Interviewer: The target is the tail assembly chaperone from Jesfedecavirus: MKLSDIALKTKEVEFSFPLFENFKVKLTYISKPEEAKLRQEAMVVKVDEKADLPYQEFDQDKFSELLASKVVTGWSGLTYEILSNLMVIDDSGIEDMSEEVPYSPENAVTLIKYSKHFDAWVGANLIKIGGFRTKREKSPVQES

The starting binder is a nanobody, numbered sequentially along its chain: EVQLVESGGGLVQAGGSLRLSCVASGITLGDDMLAWYRQPPGNERDWVATILNSVVGYADSVKGRFTVSRDNAKNTLYLQMNSLEPEDTATYYCWDVSSNIWGQGTLVTVSS

Folding the sequences together gives this model.
């Protein structure tokens, strides 16, 4: 048995968002190798003006967007009413606040960026999914 | 330093009541999204209640029996627990969701 044959690269778990029980969010743990691929994707090429040679610099904003789109992998039950409690929105064009906001990777990135409540909640629960087996009986979020 | 400290847990007979407090220091709870969770012995941590501004929500298992509230002047989150059942036995944690800060927990034991 090779550990590489049974090591999970990803694991998706669905959570109910607290306060809004019908808002279900799919959160996906990604392994260290998979995260490293995202970090490499966030490297940008620049040129050293004195040496006229290329070098790479890490783009934190790009990494954060890539990561958000890979760790928030689905949702249902997000209404505009719920959204208005999680971030500031312009609802002037929204006639029915009970309509659902569809999941998309772009919308997930936006929700992470504009809602500190959602961002913090996502981070805490990703730690729980990726927690150690010996700490499985303890809450990994409590020690964060 | 920043911390949340729960208190008010203890041993109570079924049908009894307890009031839990979660006092914040080093941060202001303010308009943060605040929650109570509980971890029954040997089980996963379960959501109990959340408050965000004037909106409150409860797990089905505690609706009508538990009431969450906050007193911003005292920088304190409360959980009033009435009609306690043995199934409510757990360590109760407060969580400032907006700041991602947890308390250390307070044990509630409900005897039949």
């Amino acid at each position: 048995m090779k550990l590489s044959d049974i090591a999970l690269k990803t694991k998706e778990v669905e959570f109910s968002f607290p306060l809004f029980e019908n808002f279900k969010v799919k959160l996906t743990y990604i392994s260290k190798p998979e995260e490293a691929k995202l970090r490499q994707e966030a490297m940008v090429v620049k040129v050293d003006e004195k040496a006229d040679l290329p070098y790479q610099e890490f783009d934190q904003d790009k990494f954060s967007e890539l990561l958000a789109s890979k760790v928030v992998t689905g949702w249902s039950g997000l209404t505009y009413e719920i959204l208005s409690n999680l971030m500031v929105i312009d609802d002037s064009g929204i006639e029915d606040m009970s309509e659902e906001v569809p999941y998309s990777p772009e919308n997930a990135v936006t929700l992470i960026k504009y809602s500190k409540h959602f961002d913090a909640w996502v981070g805490a629960n990703l730690i729980k999914i990726g927690g150690f087996r010996t700490k499985r009986e303890k809450s990994p979020v409590q020690e964060s | 330093e920043v911390q949340l400290v729960e208190s008010g847990g203890g041993l109570v007979q079924a049908g009894g009541s307890l009031r839990l407090s979660c006092v914040a220091s080093g941060i202001t709870l303010g308009d943060d999204m605040l929650a109570w969770y509980r971890q029954p012995p040997g089980n996963e941590r379960d959501w109990v209640a959340t408050i965000l501004n004037s909106v409150v929500g409860y797990a089905d298992s505690v609706k009508g029996r538990f009431t969450v509230s906050r007193d911003n002047a005292k920088n304190t989150l409360y959980l009033q627990m009435n009609s306690l059942e043995p199934e409510d036995t757990a360590t109760y944690y407060c969580w400032d969701v907006s700041s991602n800060i947890w308390g250390q927990g307070t044990l509630v034991t409900v005897s039949s």

Designer: Every structure and binding outcome here is a computed prediction, and none comes from measurement.

Interviewer: The first round puts isoleucine in place of Thr50 and tyrosine in place of Leu52, both in CDR2. Thr50 rests against the target's Pro18 and Leu19, and Leu52 against its Leu19, Asn85 and His117. Is this an improvement?

Designer: No, it's a predicted step backward, so the starting design remains the parent sequence. The variant has no reliable pose. The larger side chains may crowd this patch, though either could be responsible.

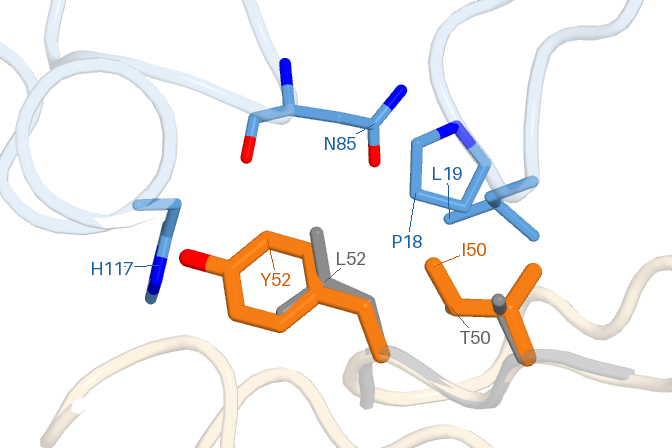
Tyr52 and Ile50, overlaid on the parent's pose near target Pro18, Leu19, Asn85 and His117, with old side chains gray, new ones orange and target residues blue. Only one of the repeated predictions is pictured each time, with dashes for its possible hydrogen bonds; the text counts only contacts that most of the models share.

Interviewer: Next come threonine in place of Val56, which grazes the target's Leu19, and asparagine in place of Ser99, a CDR3 residue without a lasting contact. Would they compromise the hold?

Designer: Unlikely; the hold is predicted to tighten, and this becomes the parent sequence. The pose shifts, but Thr56 still only grazes the target's Leu19 and Asn99 finds no stable partner, so the contacts don't explain the gain.

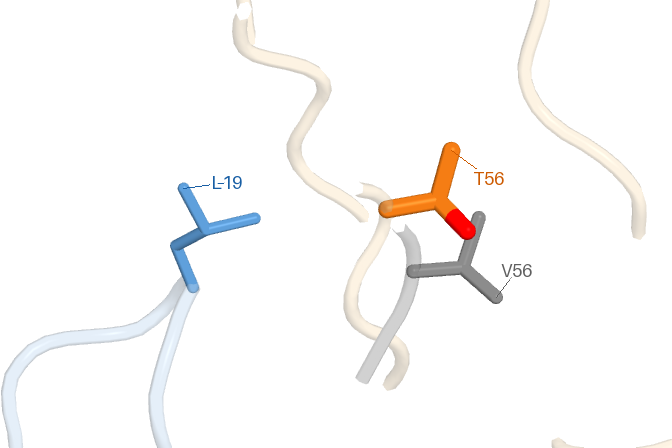
Threonine in place of Val56, beside target Leu19.

Interviewer: Take asparagine in place of Met33 in CDR1, with methionine in place of Leu52. Met33 lies against the target's Phe17 and His117, and Leu52 against its Leu19, Asn85 and His117. Is affinity gained or lost?

Designer: It's predicted to fall sharply, and the binder can't be placed with confidence. A short polar asparagine probably covers those rings poorly, while methionine may lack leucine's branched fit.

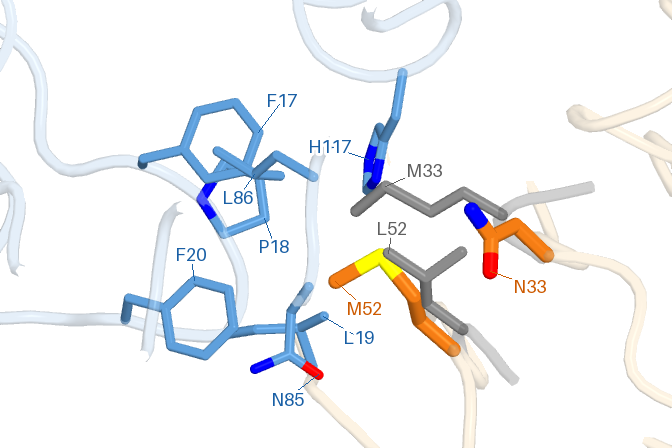
Met52 and Asn33, with target residues including Phe17, Leu19 and His117.

Interviewer: Does methionine in place of Gly57, with isoleucine in place of Val97, enhance binding? Gly57 skims the target's Leu19, and Val97 sits against its Trp121.

Designer: No, predicted binding is greatly reduced, with no dependable pose. Position 57 may lack room for a side chain, or the extra carbon at 97 may spoil a close fit.

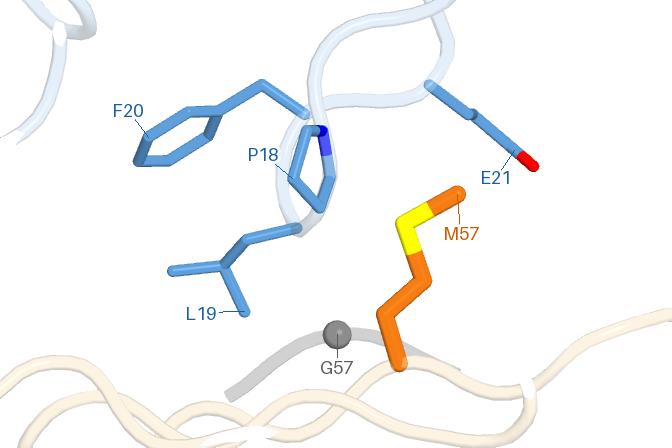
Methionine in place of Gly57, near target Pro18, Leu19, Phe20 and Glu21.

Interviewer: What about serine in place of Asp32, which forms a salt bridge with the target's Lys116, plus methionine in place of Leu52, against its Leu19, Asn85 and His117? Is that better than the parent sequence?

Designer: No, it's a large step backward in the predictions, and the pose is uncertain. Serine can't supply the charge, but both variants with Met52 fare badly, so the blame may be shared.

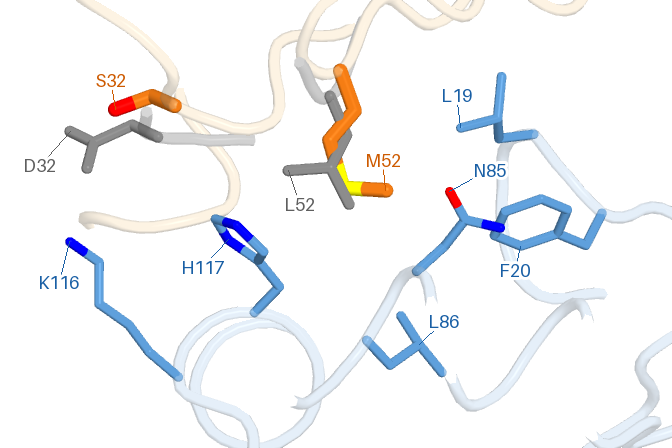
Met52 and Ser32, with target residues including Leu19, Lys116 and His117.

Interviewer: Suppose we put lysine in place of Gly57 and aspartate in place of Asn100. The originals lightly brush the target's Leu19 and Ala124, respectively. Would the hold suffer?

Designer: Yes, the modelled hold is badly compromised, and no convincing pose emerges. Both substitutions bring charge near nonpolar residues, which could be costly, and position 57 again loses glycine's small size and flexibility.

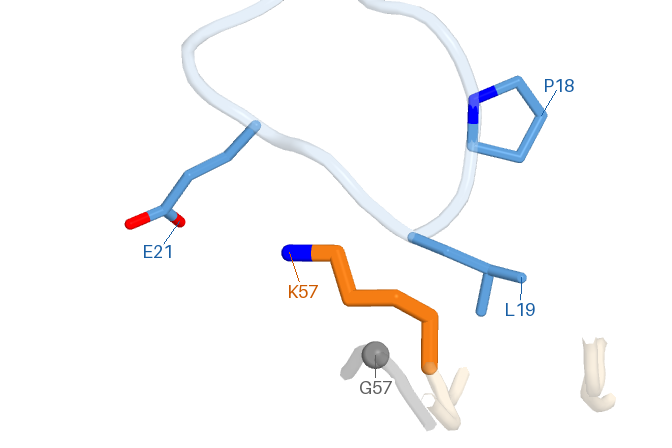
Lysine in place of Gly57, near target Pro18, Leu19 and Glu21.

Interviewer: This round has threonine in place of Leu34, a CDR1 residue with no consistent target contact. How do you assess its affinity?

Designer: It's expected to lose affinity. Thr34 makes no consistent contact either, yet the pose shifts. Any effect is presumably indirect, perhaps through the way the loop is supported.

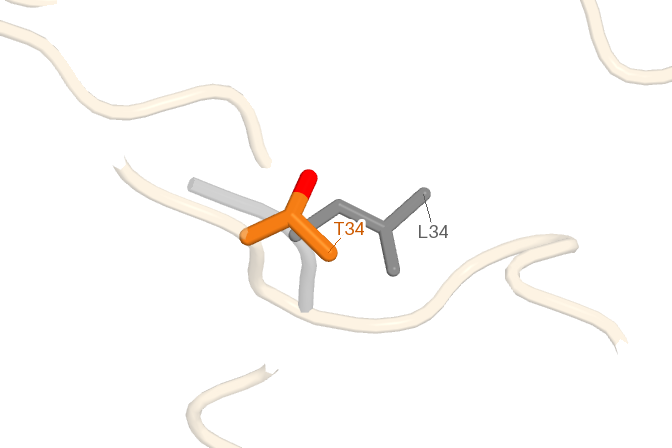
Threonine in place of Leu34, with no target residue close enough to draw.

Interviewer: Now there's asparagine in place of Asp32 and tyrosine in place of Asn100. Asp32 pairs with the target's Lys116, and Asn100 just reaches its Ala124. Is binding enhanced?

Designer: No, computed binding is reduced, and the placement is unreliable. Asparagine keeps aspartate's shape without its charge, and tyrosine may be too bulky beside the target's helix. Either could account for it.

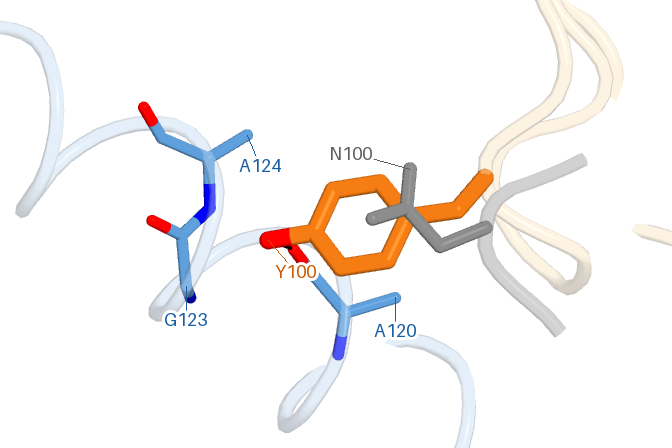
Tyrosine in place of Asn100, near target Ala120, Gly123 and Ala124.

Interviewer: Is isoleucine in place of Thr56, with threonine in place of Asn100, an improvement? The current residues only skim the target's Leu19 and Ala124, respectively.

Designer: No, it's predicted to be a step backward, without a trustworthy pose. Such faint contacts offer little explanation.

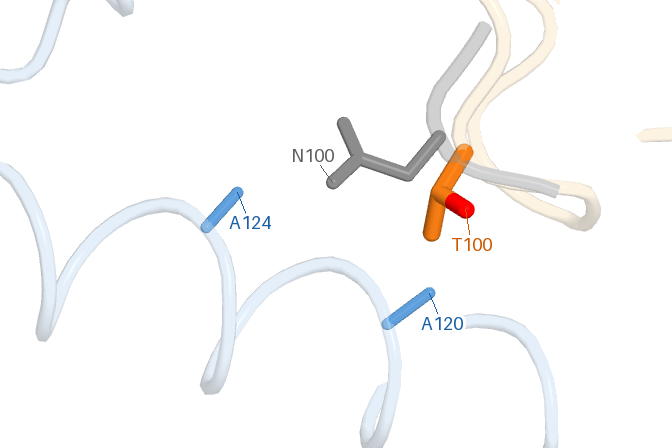
Threonine in place of Asn100, near target Ala120 and Ala124.

Interviewer: Consider glutamate in place of Gly57, at the edge of the target's Leu19, and lysine in place of Asn100, at the edge of its Ala124. Would that weaken the hold?

Designer: Yes, severely, according to the prediction, and the pose is unresolved. The opposite charges at these positions also do badly, which suggests a problem beyond the sign of the charge, perhaps size or backbone shape.

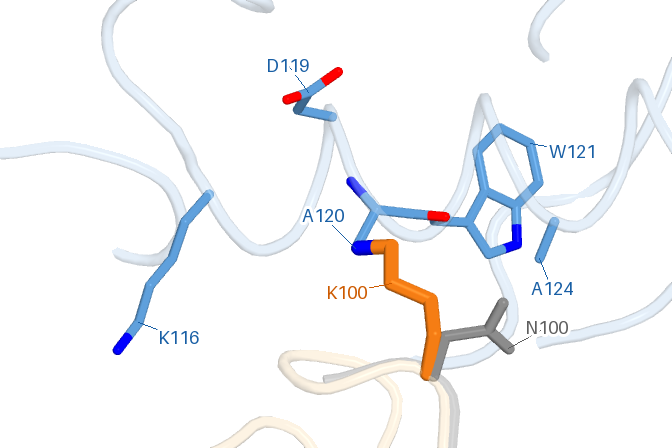
Lysine in place of Asn100, overlaid on the parent's pose near target residues including Asp119, Ala120 and Ala124.

Interviewer: Then we have leucine in place of Asp32, the partner of the target's Lys116, and isoleucine in place of Gly57, just within reach of its Leu19. Does affinity rise or fall?

Designer: A steep fall is predicted, with no credible pose. Leucine removes the charge pair, and nonpolar side chains at 57 fare no better than charged ones. Glycine itself may matter, although it's never changed alone.

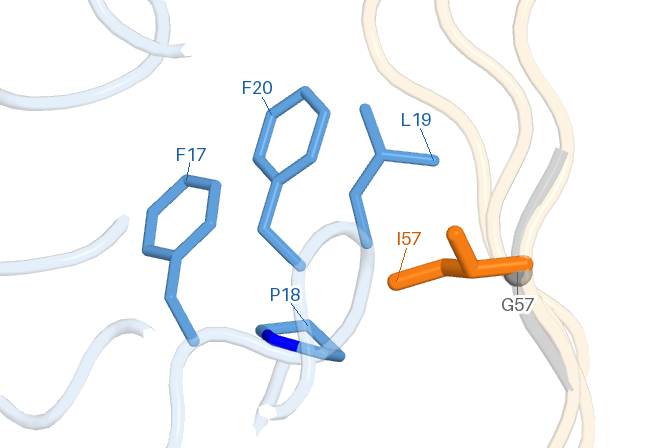
Isoleucine in place of Gly57, overlaid on the parent's pose near target Phe17, Pro18, Leu19 and Phe20.

Interviewer: Does glutamate in place of Asp31, with proline in place of Ser98, enhance binding? Asp31 grazes the target's Lys116 and His117, and Ser98 hydrogen-bonds to that histidine.

Designer: No, modelled binding drops greatly, and the pose is in doubt. Proline removes the hydroxyl and constrains the backbone, which might distort CDR3, but the longer glutamate could contribute too.

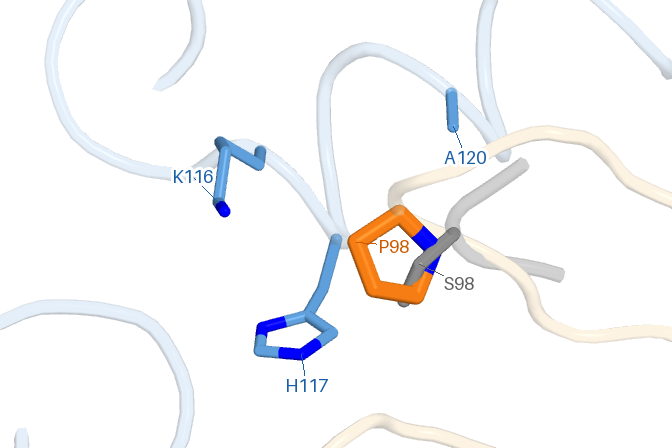
Proline in place of Ser98, near target Lys116, His117 and Ala120.

Interviewer: And leucine in place of Ser98 alone, the same residue that hydrogen-bonds to the target's His117? Does that improve on the parent sequence?

Designer: Yes, it's a large predicted improvement and becomes the parent sequence. Leu98 lies against the target's Lys116, while the binder's Met33 gains contact with target Pro18 and its Asn100 settles against target Ala124. The added nonpolar contact apparently outweighs losing both the hydrogen bond and the salt bridge from the binder's Asp32.

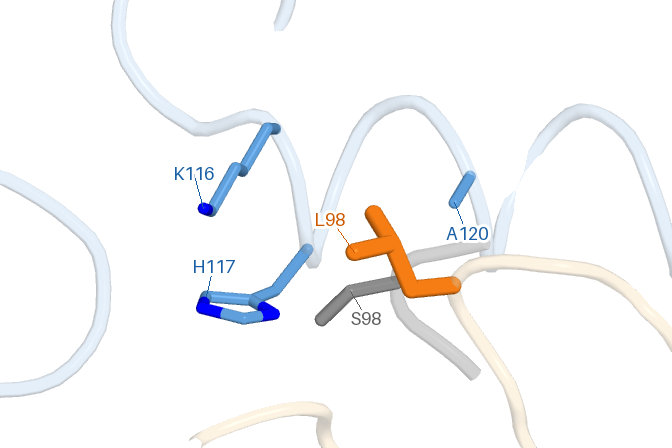
Leucine in place of Ser98, near target Lys116, His117 and Ala120.

Interviewer: Now take aspartate in place of Leu98, which leans on the target's Lys116, and threonine in place of Leu34, which has no regular contact. Would they compromise the hold?

Designer: Unlikely; the computed hold tightens, and both carry forward into the parent sequence. Asp98 forms a salt bridge with the target's Lys116, and both hydrogen-bonds to and rests against its His117, though the binder's Met33 loses target Pro18. Thr34 still has no regular contact and was unfavorable alone earlier. That points toward the aspartate, but no variant isolates it.

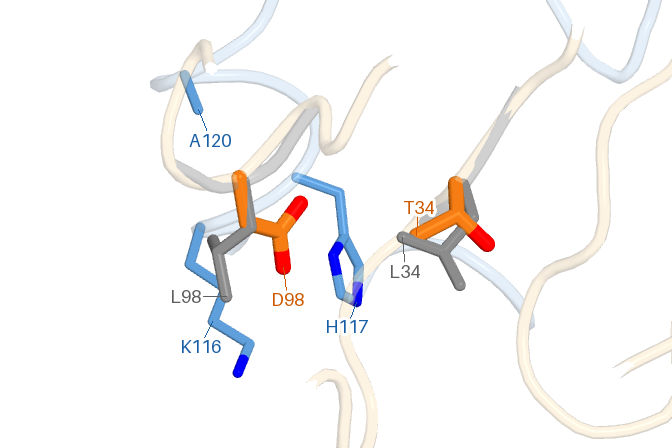
Asp98 and Thr34, with the old binder overlaid on the new pose, and target Lys116, His117 and Ala120.

Interviewer: How would you assess valine in place of Leu52, with arginine in place of Asn100? Leu52 now contacts the target's Leu19 and His117, and Asn100 its Ala124.

Designer: The variant is expected to lose a great deal of affinity. Val52 keeps the target's His117 but loses Leu19, probably because it's too short. Arg100 trades the target's Ala124 for Gly123. The binder's Met33 regains target Pro18, apparently without compensating.

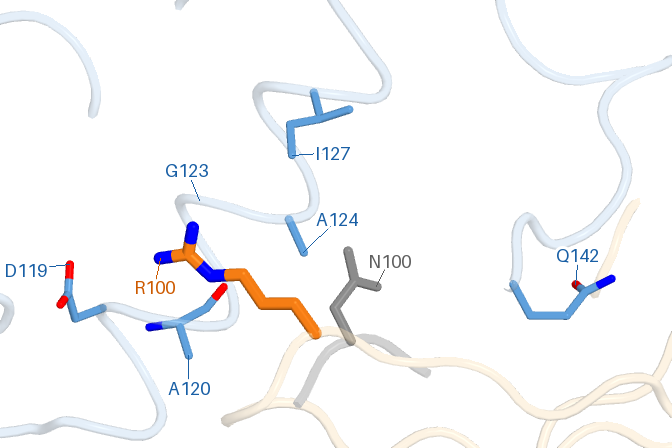
Arginine in place of Asn100, near target residues including Asp119, Gly123 and Ala124.

Interviewer: Does aspartate in place of both Thr50 and Leu52 enhance binding? Thr50 hydrogen-bonds to the backbone of the target's Pro18 and nestles against Pro18 and Leu19, while Leu52 spans the target's Leu19 and His117.

Designer: No, predicted binding is far weaker, and no reliable pose remains. Two neighboring negative charges probably suit this largely nonpolar patch poorly.

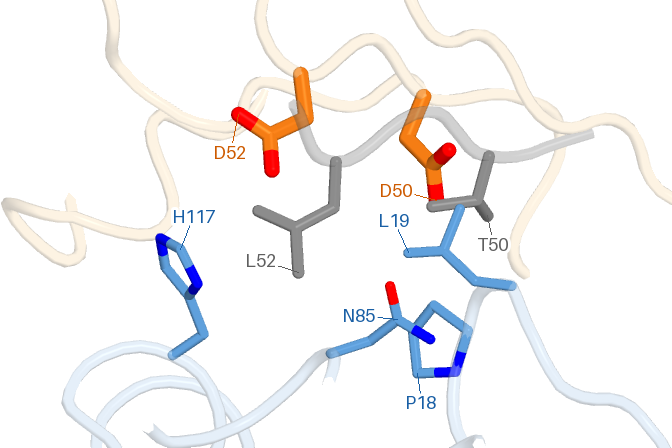
Asp50 and Asp52, near target Pro18, Leu19, Asn85 and His117.

Interviewer: Which design comes out best overall?

Designer: The one carrying Thr34, Thr56, Asp98 and Asn99. It has a confident modelled interface and is predicted to bind far better than the start: EVQLVESGGGLVQAGGSLRLSCVASGITLGDDMTAWYRQPPGNERDWVATILNSVTGYADSVKGRFTVSRDNAKNTLYLQMNSLEPEDTATYYCWDVDNNIWGQGTLVTVSS

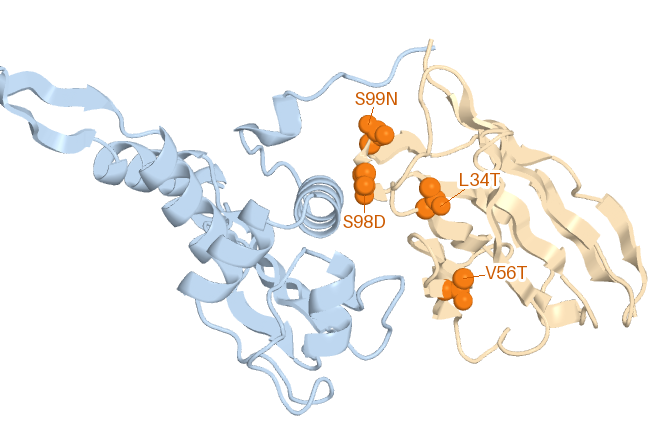
The final complex, with the target pale blue, the binder pale orange and side chains that differ from the start as orange spheres.

Interviewer: So what does this target want from a binder?

Designer: The predictions favor nonpolar cover for the target's loop from Phe17 to Phe20, supplied by the binder's Met33, Trp47, Leu52 and Val55, with Thr50 adding a backbone hydrogen bond. On the target's helical surface, Trp121 and Ala124 take hydrophobic contact from the binder's Trp95 and Val97, with Asn100 also against the alanine.

They also favor acidic partners for the target's Lys116, which pairs with the binder's Asp31, Asp32 and Asp98 in the final model. Position 98 does well with leucine against that lysine, and the best design has aspartate there, engaging the target's His117 as well.

They disfavor charge at binder positions 50 and 52, proline at 98, and replacing Asp32, Leu52, Gly57 or Asn100. Those warnings all come from paired substitutions, so each position's share remains uncertain.